Scientist: The target is formate dehydrogenase subunit delta from Alteromonadales: MSGTQIKNLVSMLNQIANNNNYKKTDEETAKIVANHLQKFWAVSMRNKMTQYLAEDGPELTNVSKLALAQLK

The starting antibody Fv, numbered sequentially along each chain, is: VH: EVQLVQSGAEVKKPGESLKISCKGSGYTYTLYYIGWVRQMPGKGLEWMGIILPELSTTRYSPSFQGQVTISADKSITTAYLQWSSLKASDTAMYYCARFTLLRGQDSIHWGQGTLVTVSS VL: DIVMTQTPLSSPVTLGQPASISCRSSQSLEYSSNTHRLYWLQQRPGQPPRLLIYEASNRASGVPDRFSGSGAGTDFTLKISRVEAEDVGVYYCMQRLRMPMTFGGGTKVEIK

Here is the predicted structure of the unmutated complex.
Amino acid sequence: MSGTQIKNLVSMLNQIANNNNYKKTDEETAKIVANHLQKFWAVSMRNKMTQYLAEDGPELTNVSKLALAQLK
Amino acid sequence: EVQLVQSGAEVKKPGESLKISCKGSGYTYTLYYIGWVRQMPGKGLEWMGIILPELSTTRYSPSFQGQVTISADKSITTAYLQWSSLKASDTAMYYCARFTLLRGQDSIHWGQGTLVTVSS
Amino acid sequence: DIVMTQTPLSSPVTLGQPASISCRSSQSLEYSSNTHRLYWLQQRPGQPPRLLIYEASNRASGVPDRFSGSGAGTDFTLKISRVEAEDVGVYYCMQRLRMPMTFGGGTKVEIK
Repeated sequence: MSGTQIKNLVSMLNQIANNNNYKKTDEETAKIVANHLQKFWAVSMRNKMTQYLAEDGPELTNVSKLALAQLK
Repeated sequence: EVQLVQSGAEVKKPGESLKISCKGSGYTYTLYYIGWVRQMPGKGLEWMGIILPELSTTRYSPSFQGQVTISADKSITTAYLQWSSLKASDTAMYYCARFTLLRGQDSIHWGQGTLVTVSS
Repeated sequence: DIVMTQTPLSSPVTLGQPASISCRSSQSLEYSSNTHRLYWLQQRPGQPPRLLIYEASNRASGVPDRFSGSGAGTDFTLKISRVEAEDVGVYYCMQRLRMPMTFGGGTKVEIK
């Protein structure tokens, strides 16, 4: 809920992306990240991150933006 | 080429409802906001709010929160701005604008504007 | 809200002479090293706004090289090196660092 919670969620996103980006494009990596978020993150966590995307959150990388845009 | 085509000018009376549209085409990249901007006669530009159509997520400027509704129909690449009850002070030019979100591809494309005149 | 202050309000200029427009923000617009969420728009009479400069200093596609942007932090400048008749209009700065996005009050460039 706080700015600290948003920073923690962004850090987790970046870690997932970094663990899955070897020899992949941003689009390919974002697909893997989106699938992970869909399967393993609570709806409330996903909603916070899509809201942060709607605010043009400055800490979001392009991979994170592409992943969040794919969530149901 | 990116194009935003807005619905035509409107002449309305106070108390009437109105929904104006902004239809996009020619996108080479898909992650974007659609924003709405008011320009009162002889005045500057004011952000009203934005929508991220992919997720149907909206954010309003505080002065427009509760005054208008911004929505989108992703299937026809169209965003909307609507009033439930128009006031004479709503007389203005209304622009839509498309903002790309990805770093390194930062661009803004503007619609042609929709003139809304509200008078009794 | 981030307040954007433009000067001058009006800039009458002789054809072929330079124009300079200042924009000051109430807080820094830097979001990463050397990157600023500051934009310049041109609105010709009777037309919608048009993007001229993105991220403080980059010309948008189709914008002539007589337009240049510079600045950092809270202080930004748009320059027109040699004003042409088609440059008449109102110029706005705009920030995208924090919601709500905000505009400067505008600077009218006109031929004297």

Colleague: Every structure and outcome here comes from prediction, and none from measurement.

Scientist: What does VL Met101→Lys, in CDR-L3, do in the first round?

Colleague: Predicted affinity rises, and this variant becomes the template for further replacements. Methionine has no steady contact with the target, whereas lysine lies against target Asp56 and forms a salt bridge with it. VL Arg98 also gains a salt bridge to target Glu59. Positive charge seems to suit this acidic loop.

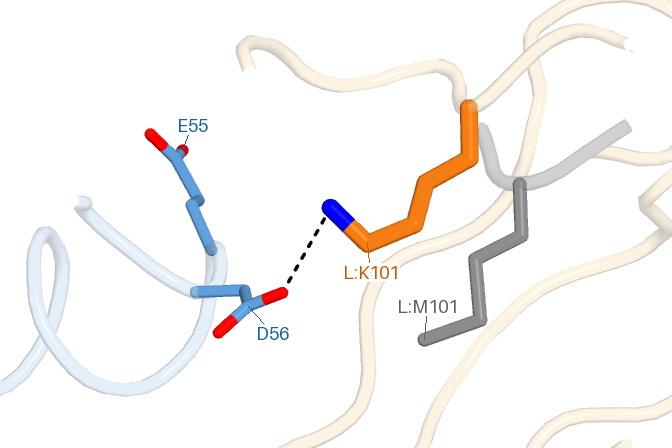
VL Met101→Lys is shown near target Glu55 and Asp56, with the old side chain gray, the new one orange and target residues blue. In every panel, a dashed line is a polar contact in that particular model; the text goes by what most predictions agree on, which may be fewer bonds.

Scientist: What about VH Leu31→Ile, in CDR-H1?

Colleague: It is predicted to bind worse. Leucine touches target Leu66 and Ala69, but isoleucine reaches only Leu66. VH Leu101 also loses target Leu53 and its backbone hydrogen bond to Lys65, and VH Leu102 loses target Leu66. Branching nearer the backbone may disturb the neighboring loop.

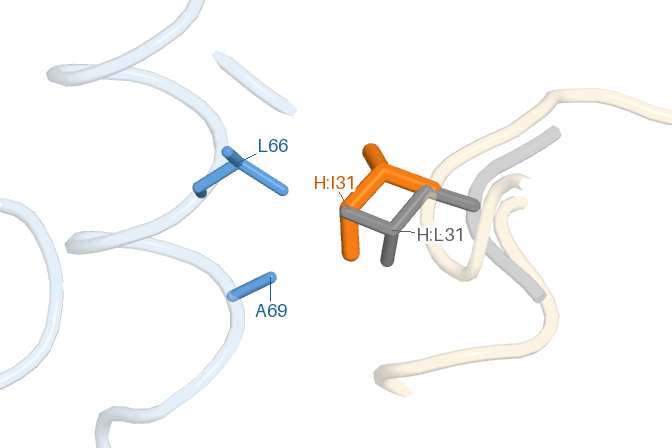
VH Leu31→Ile is shown with target Leu66 and Ala69.

Scientist: And VH Leu102→Asn, in CDR-H3?

Colleague: Predicted affinity falls sharply. Leucine rests on Asn62, Lys65 and Leu66 of a target helix, while the asparagine variant cannot be placed reliably. A polar amide is probably a poor substitute for that nonpolar packing.

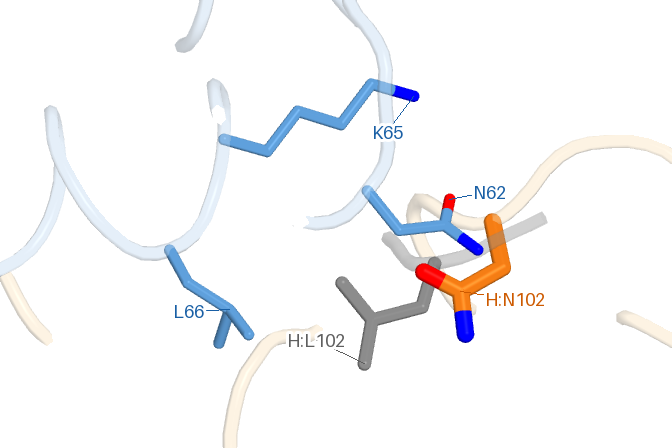
VH Leu102→Asn is shown with target Asn62, Lys65 and Leu66.

Scientist: How does VH Arg103→Ala, next door, fare?

Colleague: The calculation strongly disfavors it. Arginine hydrogen-bonds to the target backbone at Pro58 and Leu60, and its own backbone bonds to target Asn62. Alanine leaves the binding mode uncertain. The side-chain bonds may be worth more than the cost of sitting near the target's positive Lys65.

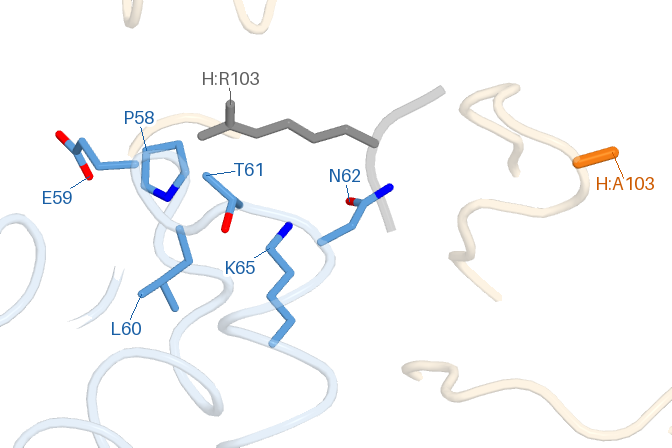
VH Arg103→Ala is laid onto the template's pose, beside target Pro58, Leu60, Asn62 and Lys65.

Scientist: Suppose VH Leu52→Gln, in CDR-H2, comes with VH Leu102→Ile?

Colleague: The pair comes out far behind in the prediction. In the template, VH Leu52 covers target Leu53 and VH Leu102 meets the helix around target Lys65. The variant has no dependable pose. Added polarity, altered branching or both could be responsible.

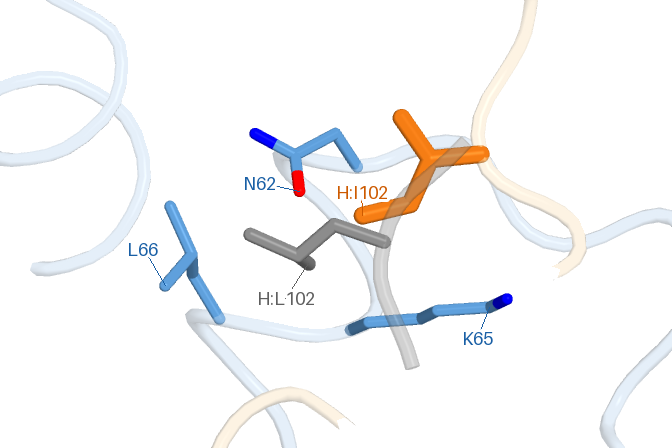
VH Leu102→Ile is shown with target Asn62, Lys65 and Leu66.

Scientist: What of VH Leu102→Gln together with VL Tyr31→Asn, in CDR-L1?

Colleague: That is expected to hurt badly. Amides replace both the leucine on the target helix and the ring on target Pro58, and no trustworthy arrangement emerges. Lost nonpolar surface is a plausible cause, though neither replacement can be singled out.

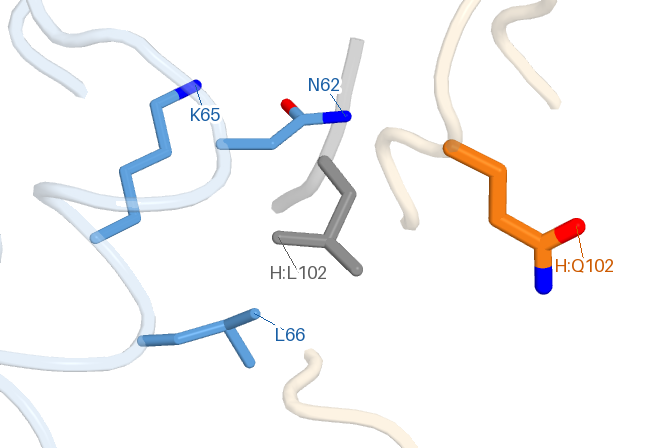
VH Leu102→Gln is laid onto the template's pose, beside target Asn62, Lys65 and Leu66.

Scientist: And VL Arg96→Trp, in CDR-L3?

Colleague: It is predicted to bind far worse. Arginine lies against target Asp56 and pairs with its charge; with tryptophan, the complex is unresolved. A bulky, neutral ring cannot supply that salt bridge, which likely matters here.

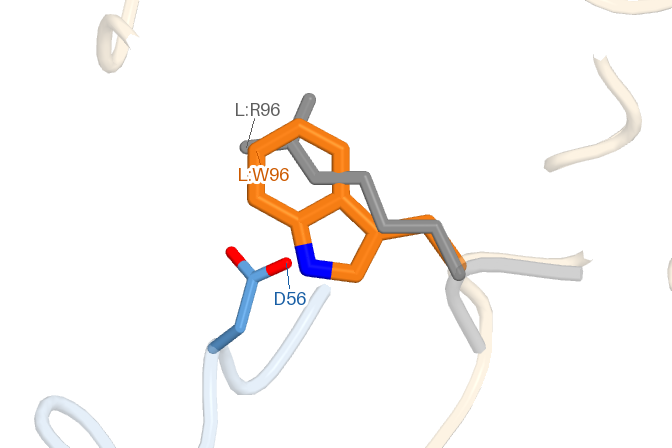
VL Arg96→Trp is laid onto the template's pose, beside target Asp56.

Scientist: What happens with VH Arg103→Ser?

Colleague: Predicted affinity falls. Serine keeps the backbone bond to target Asn62 and adds a hydrogen bond to Lys65, but drops those to Pro58 and Leu60. Elsewhere, VL Tyr31 gains bonds to the target backbone, while the losses include VL Arg98's salt bridge. The hydroxyl may explain why serine costs less than alanine.

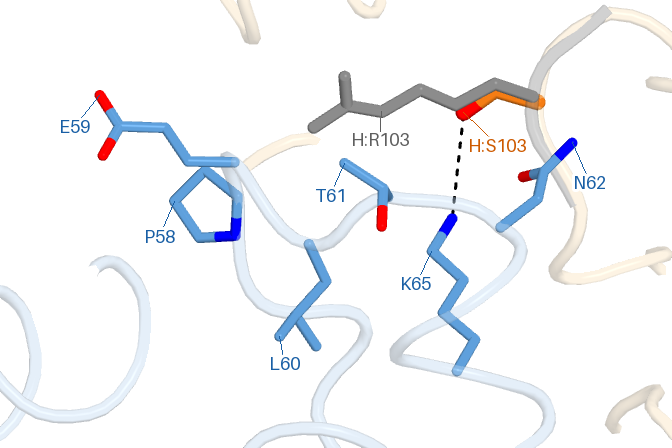
VH Arg103→Ser is shown with target Pro58, Leu60, Asn62 and Lys65.

Scientist: And VH Leu102→Phe?

Colleague: It comes out behind in the prediction. Leucine's fit against target Asn62, Lys65 and Leu66 gives way to an uncertain pose. Phenylalanine is also hydrophobic, so size and shape probably count too.

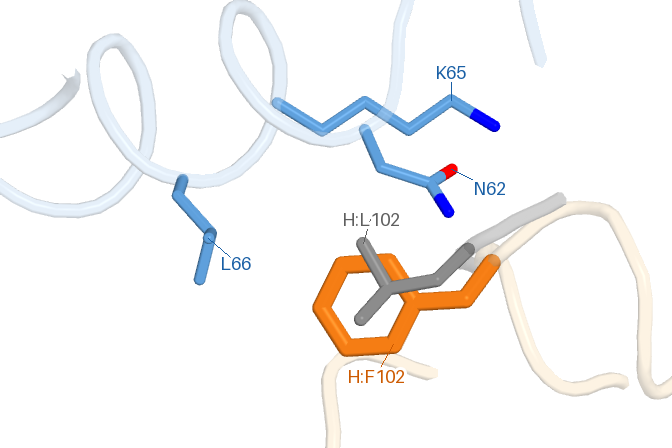
VH Leu102→Phe is shown with target Asn62, Lys65 and Leu66.

Scientist: How about VL Tyr31→Trp in CDR-L1 with VL Leu97→Met in CDR-L3?

Colleague: Predicted affinity is about level, so the template stays. Both original residues contact target Pro58. Tryptophan keeps that contact and reaches target Glu59, while methionine only grazes the proline. VL Arg98 loses its salt bridge, and VH Arg59 loses target Ala54. Gains and losses may cancel.

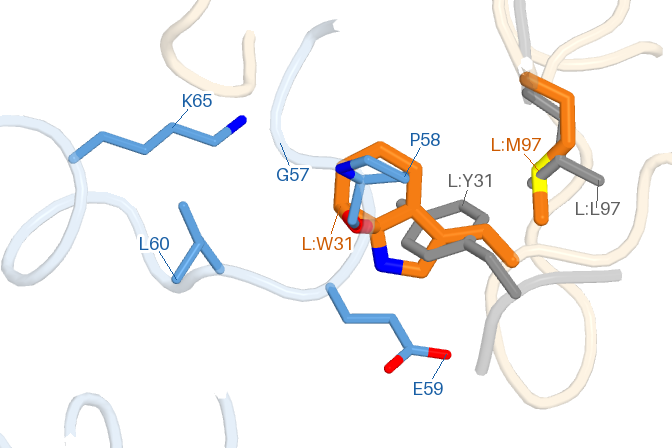
VL Tyr31→Trp and VL Leu97→Met are shown with target Gly57 through Leu60, and Lys65.

Scientist: What about VH Thr57→Trp, in CDR-H2, plus VH Leu102→Tyr?

Colleague: They are heavily disfavored by the calculation. Threonine only brushes target Ala54, and leucine sits on the helix around target Lys65. With both large rings, the antibody has no convincing placement. Crowding is possible at either site.

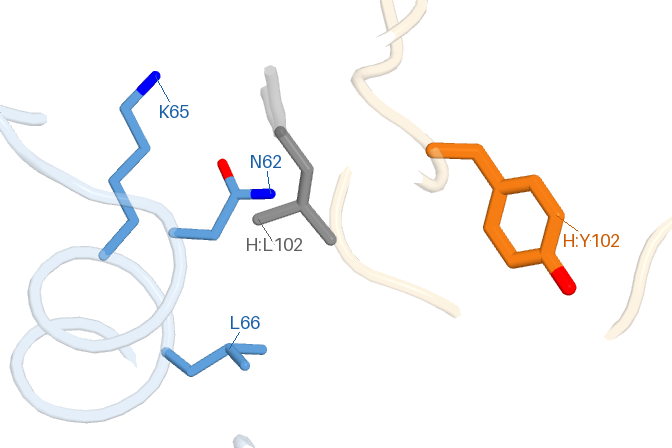
VH Leu102→Tyr is laid onto the template's pose, beside target Asn62, Lys65 and Leu66.

Scientist: And VH Tyr33→Leu, in CDR-H1?

Colleague: It is predicted to bind far better, and joins VL Lys101 in the template. Leucine gives up tyrosine's hydrogen bond to the backbone of target Leu53 but still touches Ala54 and Asp56. VH Leu52 now reaches target Ala54 as well. A smaller side chain may let the surfaces settle together, though the contacts hardly explain so large a gain.

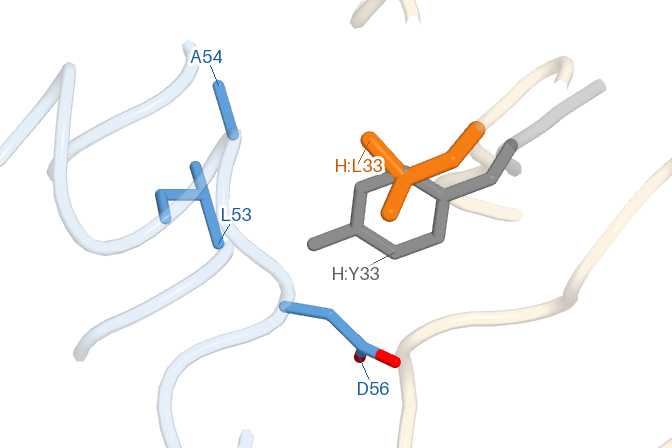
VH Tyr33→Leu is shown with target Leu53, Ala54 and Asp56.

Scientist: What does VH Leu101→Asp do in CDR-H3?

Colleague: It is expected to hurt. Leucine contacts target Leu53 and Asp56. In a shifted pose, aspartate instead meets target Pro58 and bonds to the Glu59 backbone, keeping its own backbone bond to Lys65. CDR-L1 gains contacts, but VH Leu55, Thr57 and Leu102 lose some. Repulsion from target Asp56 may drive the move.

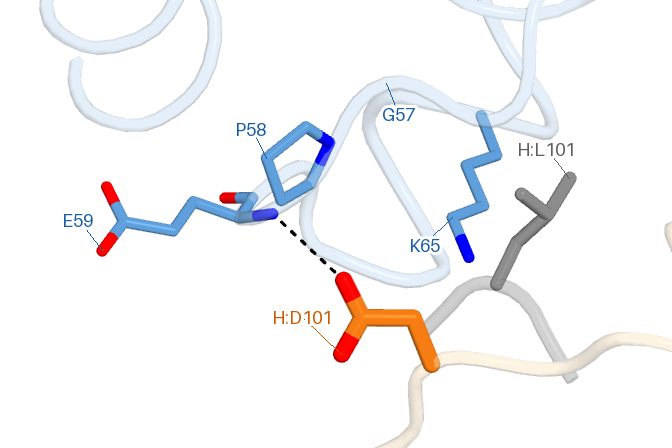
VH Leu101→Asp is shown near target Pro58, Glu59 and Lys65, with the template laid onto the new pose.

Scientist: And VH Leu55→Trp, in CDR-H2, with VL Tyr31→Lys?

Colleague: Predicted affinity falls steeply. The pose moves, and leucine's contacts with target Thr50 and Ala69 give way to tryptophan's with Trp41, Arg46, Met49, Leu53 and Leu68. Lysine retains tyrosine's contact with target Pro58 and adds a salt bridge to Asp56. However, VH Leu33 loses target Asp56, and VH Leu52 loses target Leu53 and Ala54. The pair's new contacts apparently cannot repay the disrupted fit.

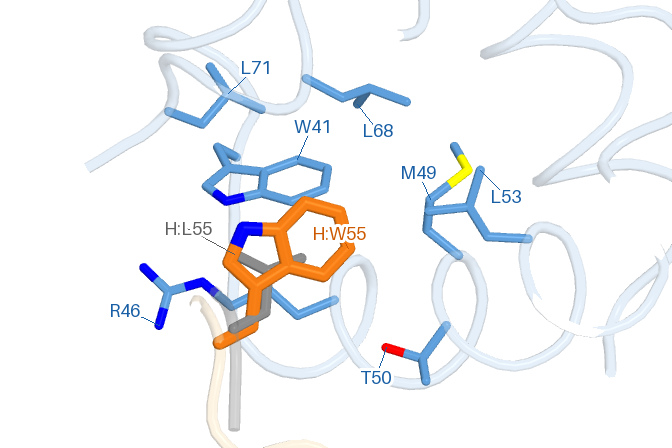
VH Leu55→Trp is shown near target Trp41, Arg46, Met49, Leu53 and Leu68, with the template laid onto the new pose.

Scientist: How does a round with VH Thr57→Ile and VL Lys101→Arg go?

Colleague: It comes out ahead in the prediction, and both enter the template. Threonine by now touches target Gln51 and Ala54; isoleucine touches Thr50 and Ala54. Lysine at this stage bonds to the backbone of target Glu55, whereas arginine forms a salt bridge with Asp56. Either the packing or the charge pairing could help, despite VL Arg37 now sitting near the like-charged target Lys65.

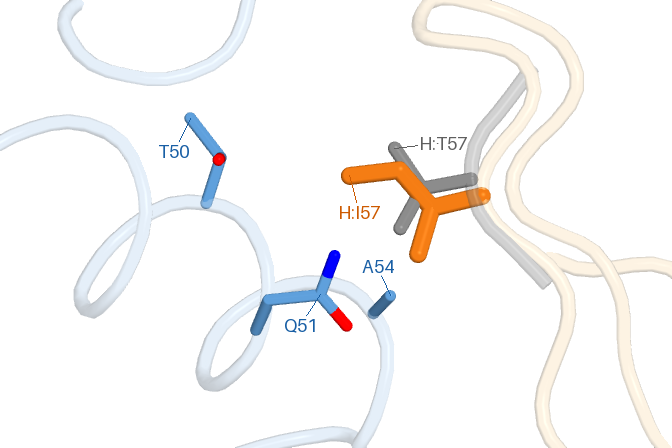
VH Thr57→Ile is shown with target Thr50, Gln51 and Ala54.

Scientist: What about VH Glu54→Ile, in CDR-H2?

Colleague: The prediction is essentially unchanged, so glutamate stays. It only skims target Ala69, while isoleucine rests against it. That extra contact seems to add little.

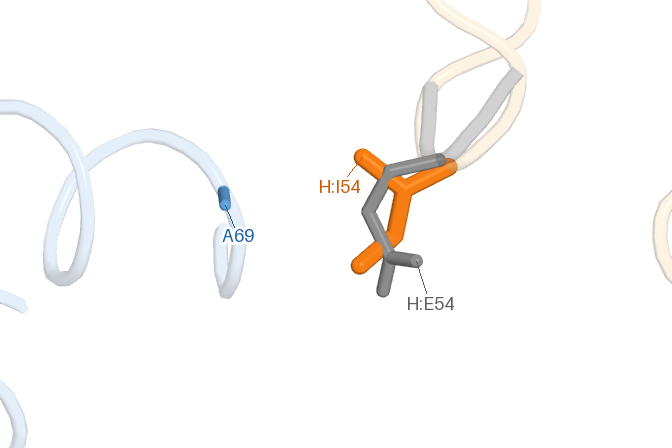
VH Glu54→Ile is shown with target Ala69.

Scientist: And VH Leu52→Met, in the same loop?

Colleague: The calculation disfavors it, and leucine stays. Both side chains touch target Leu53 and Ala54, so the contacts do not explain the difference. The more flexible methionine may cost more to hold in place.

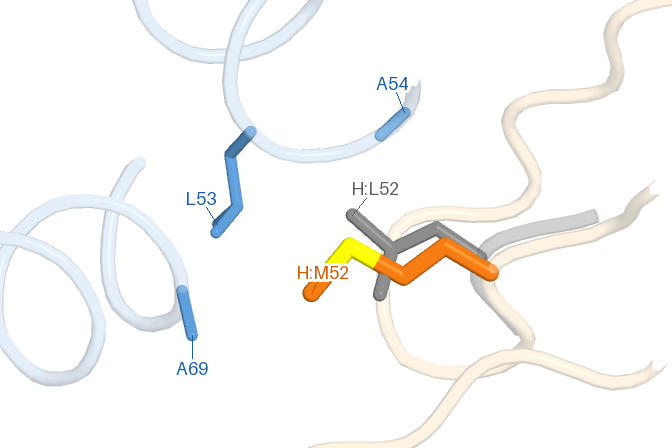
VH Leu52→Met is shown with target Leu53, Ala54 and Ala69.

Scientist: Which design leads overall?

Colleague: The one carrying VH Tyr33→Leu, VH Thr57→Ile and VL Met101→Arg. It is predicted to bind far better than the start, with a confidently modelled interface: VH: EVQLVQSGAEVKKPGESLKISCKGSGYTYTLYLIGWVRQMPGKGLEWMGIILPELSITRYSPSFQGQVTISADKSITTAYLQWSSLKASDTAMYYCARFTLLRGQDSIHWGQGTLVTVSS VL: DIVMTQTPLSSPVTLGQPASISCRSSQSLEYSSNTHRLYWLQQRPGQPPRLLIYEASNRASGVPDRFSGSGAGTDFTLKISRVEAEDVGVYYCMQRLRMPRTFGGGTKVEIK

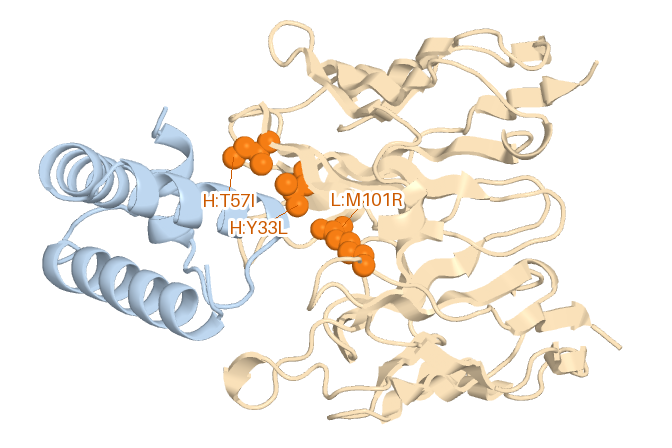
The final complex is shown with the target pale blue, the binder pale orange and side chains that differ from the start as orange spheres.

Scientist: So what does this target want from a binder?

Colleague: The predictions favor medium-sized aliphatic side chains against its helices. VH Leu31, Leu33, Leu52, Leu55 and Ile57 together cover the patch around target Thr50, Leu53, Ala54 and Ala69. VH Leu102 fits target Asn62, Lys65 and Leu66, and every variant replacing it falls behind.

On the acidic stretch they favor positive charge: VL Arg37, Arg96 and Arg101 around target Asp56, and VH Arg59 at target Glu55. VL Tyr31 and Leu97 give target Pro58 nonpolar cover, and arginine is preferred over serine or alanine at VH position 103.

They argue against an amide or aromatic ring at VH position 102, an acid at VH position 101, and trading VL Arg96 for neutral bulk. Even conservative replacements of VH Leu31 or Leu52 are expected to hurt, so shape appears to matter alongside hydrophobicity.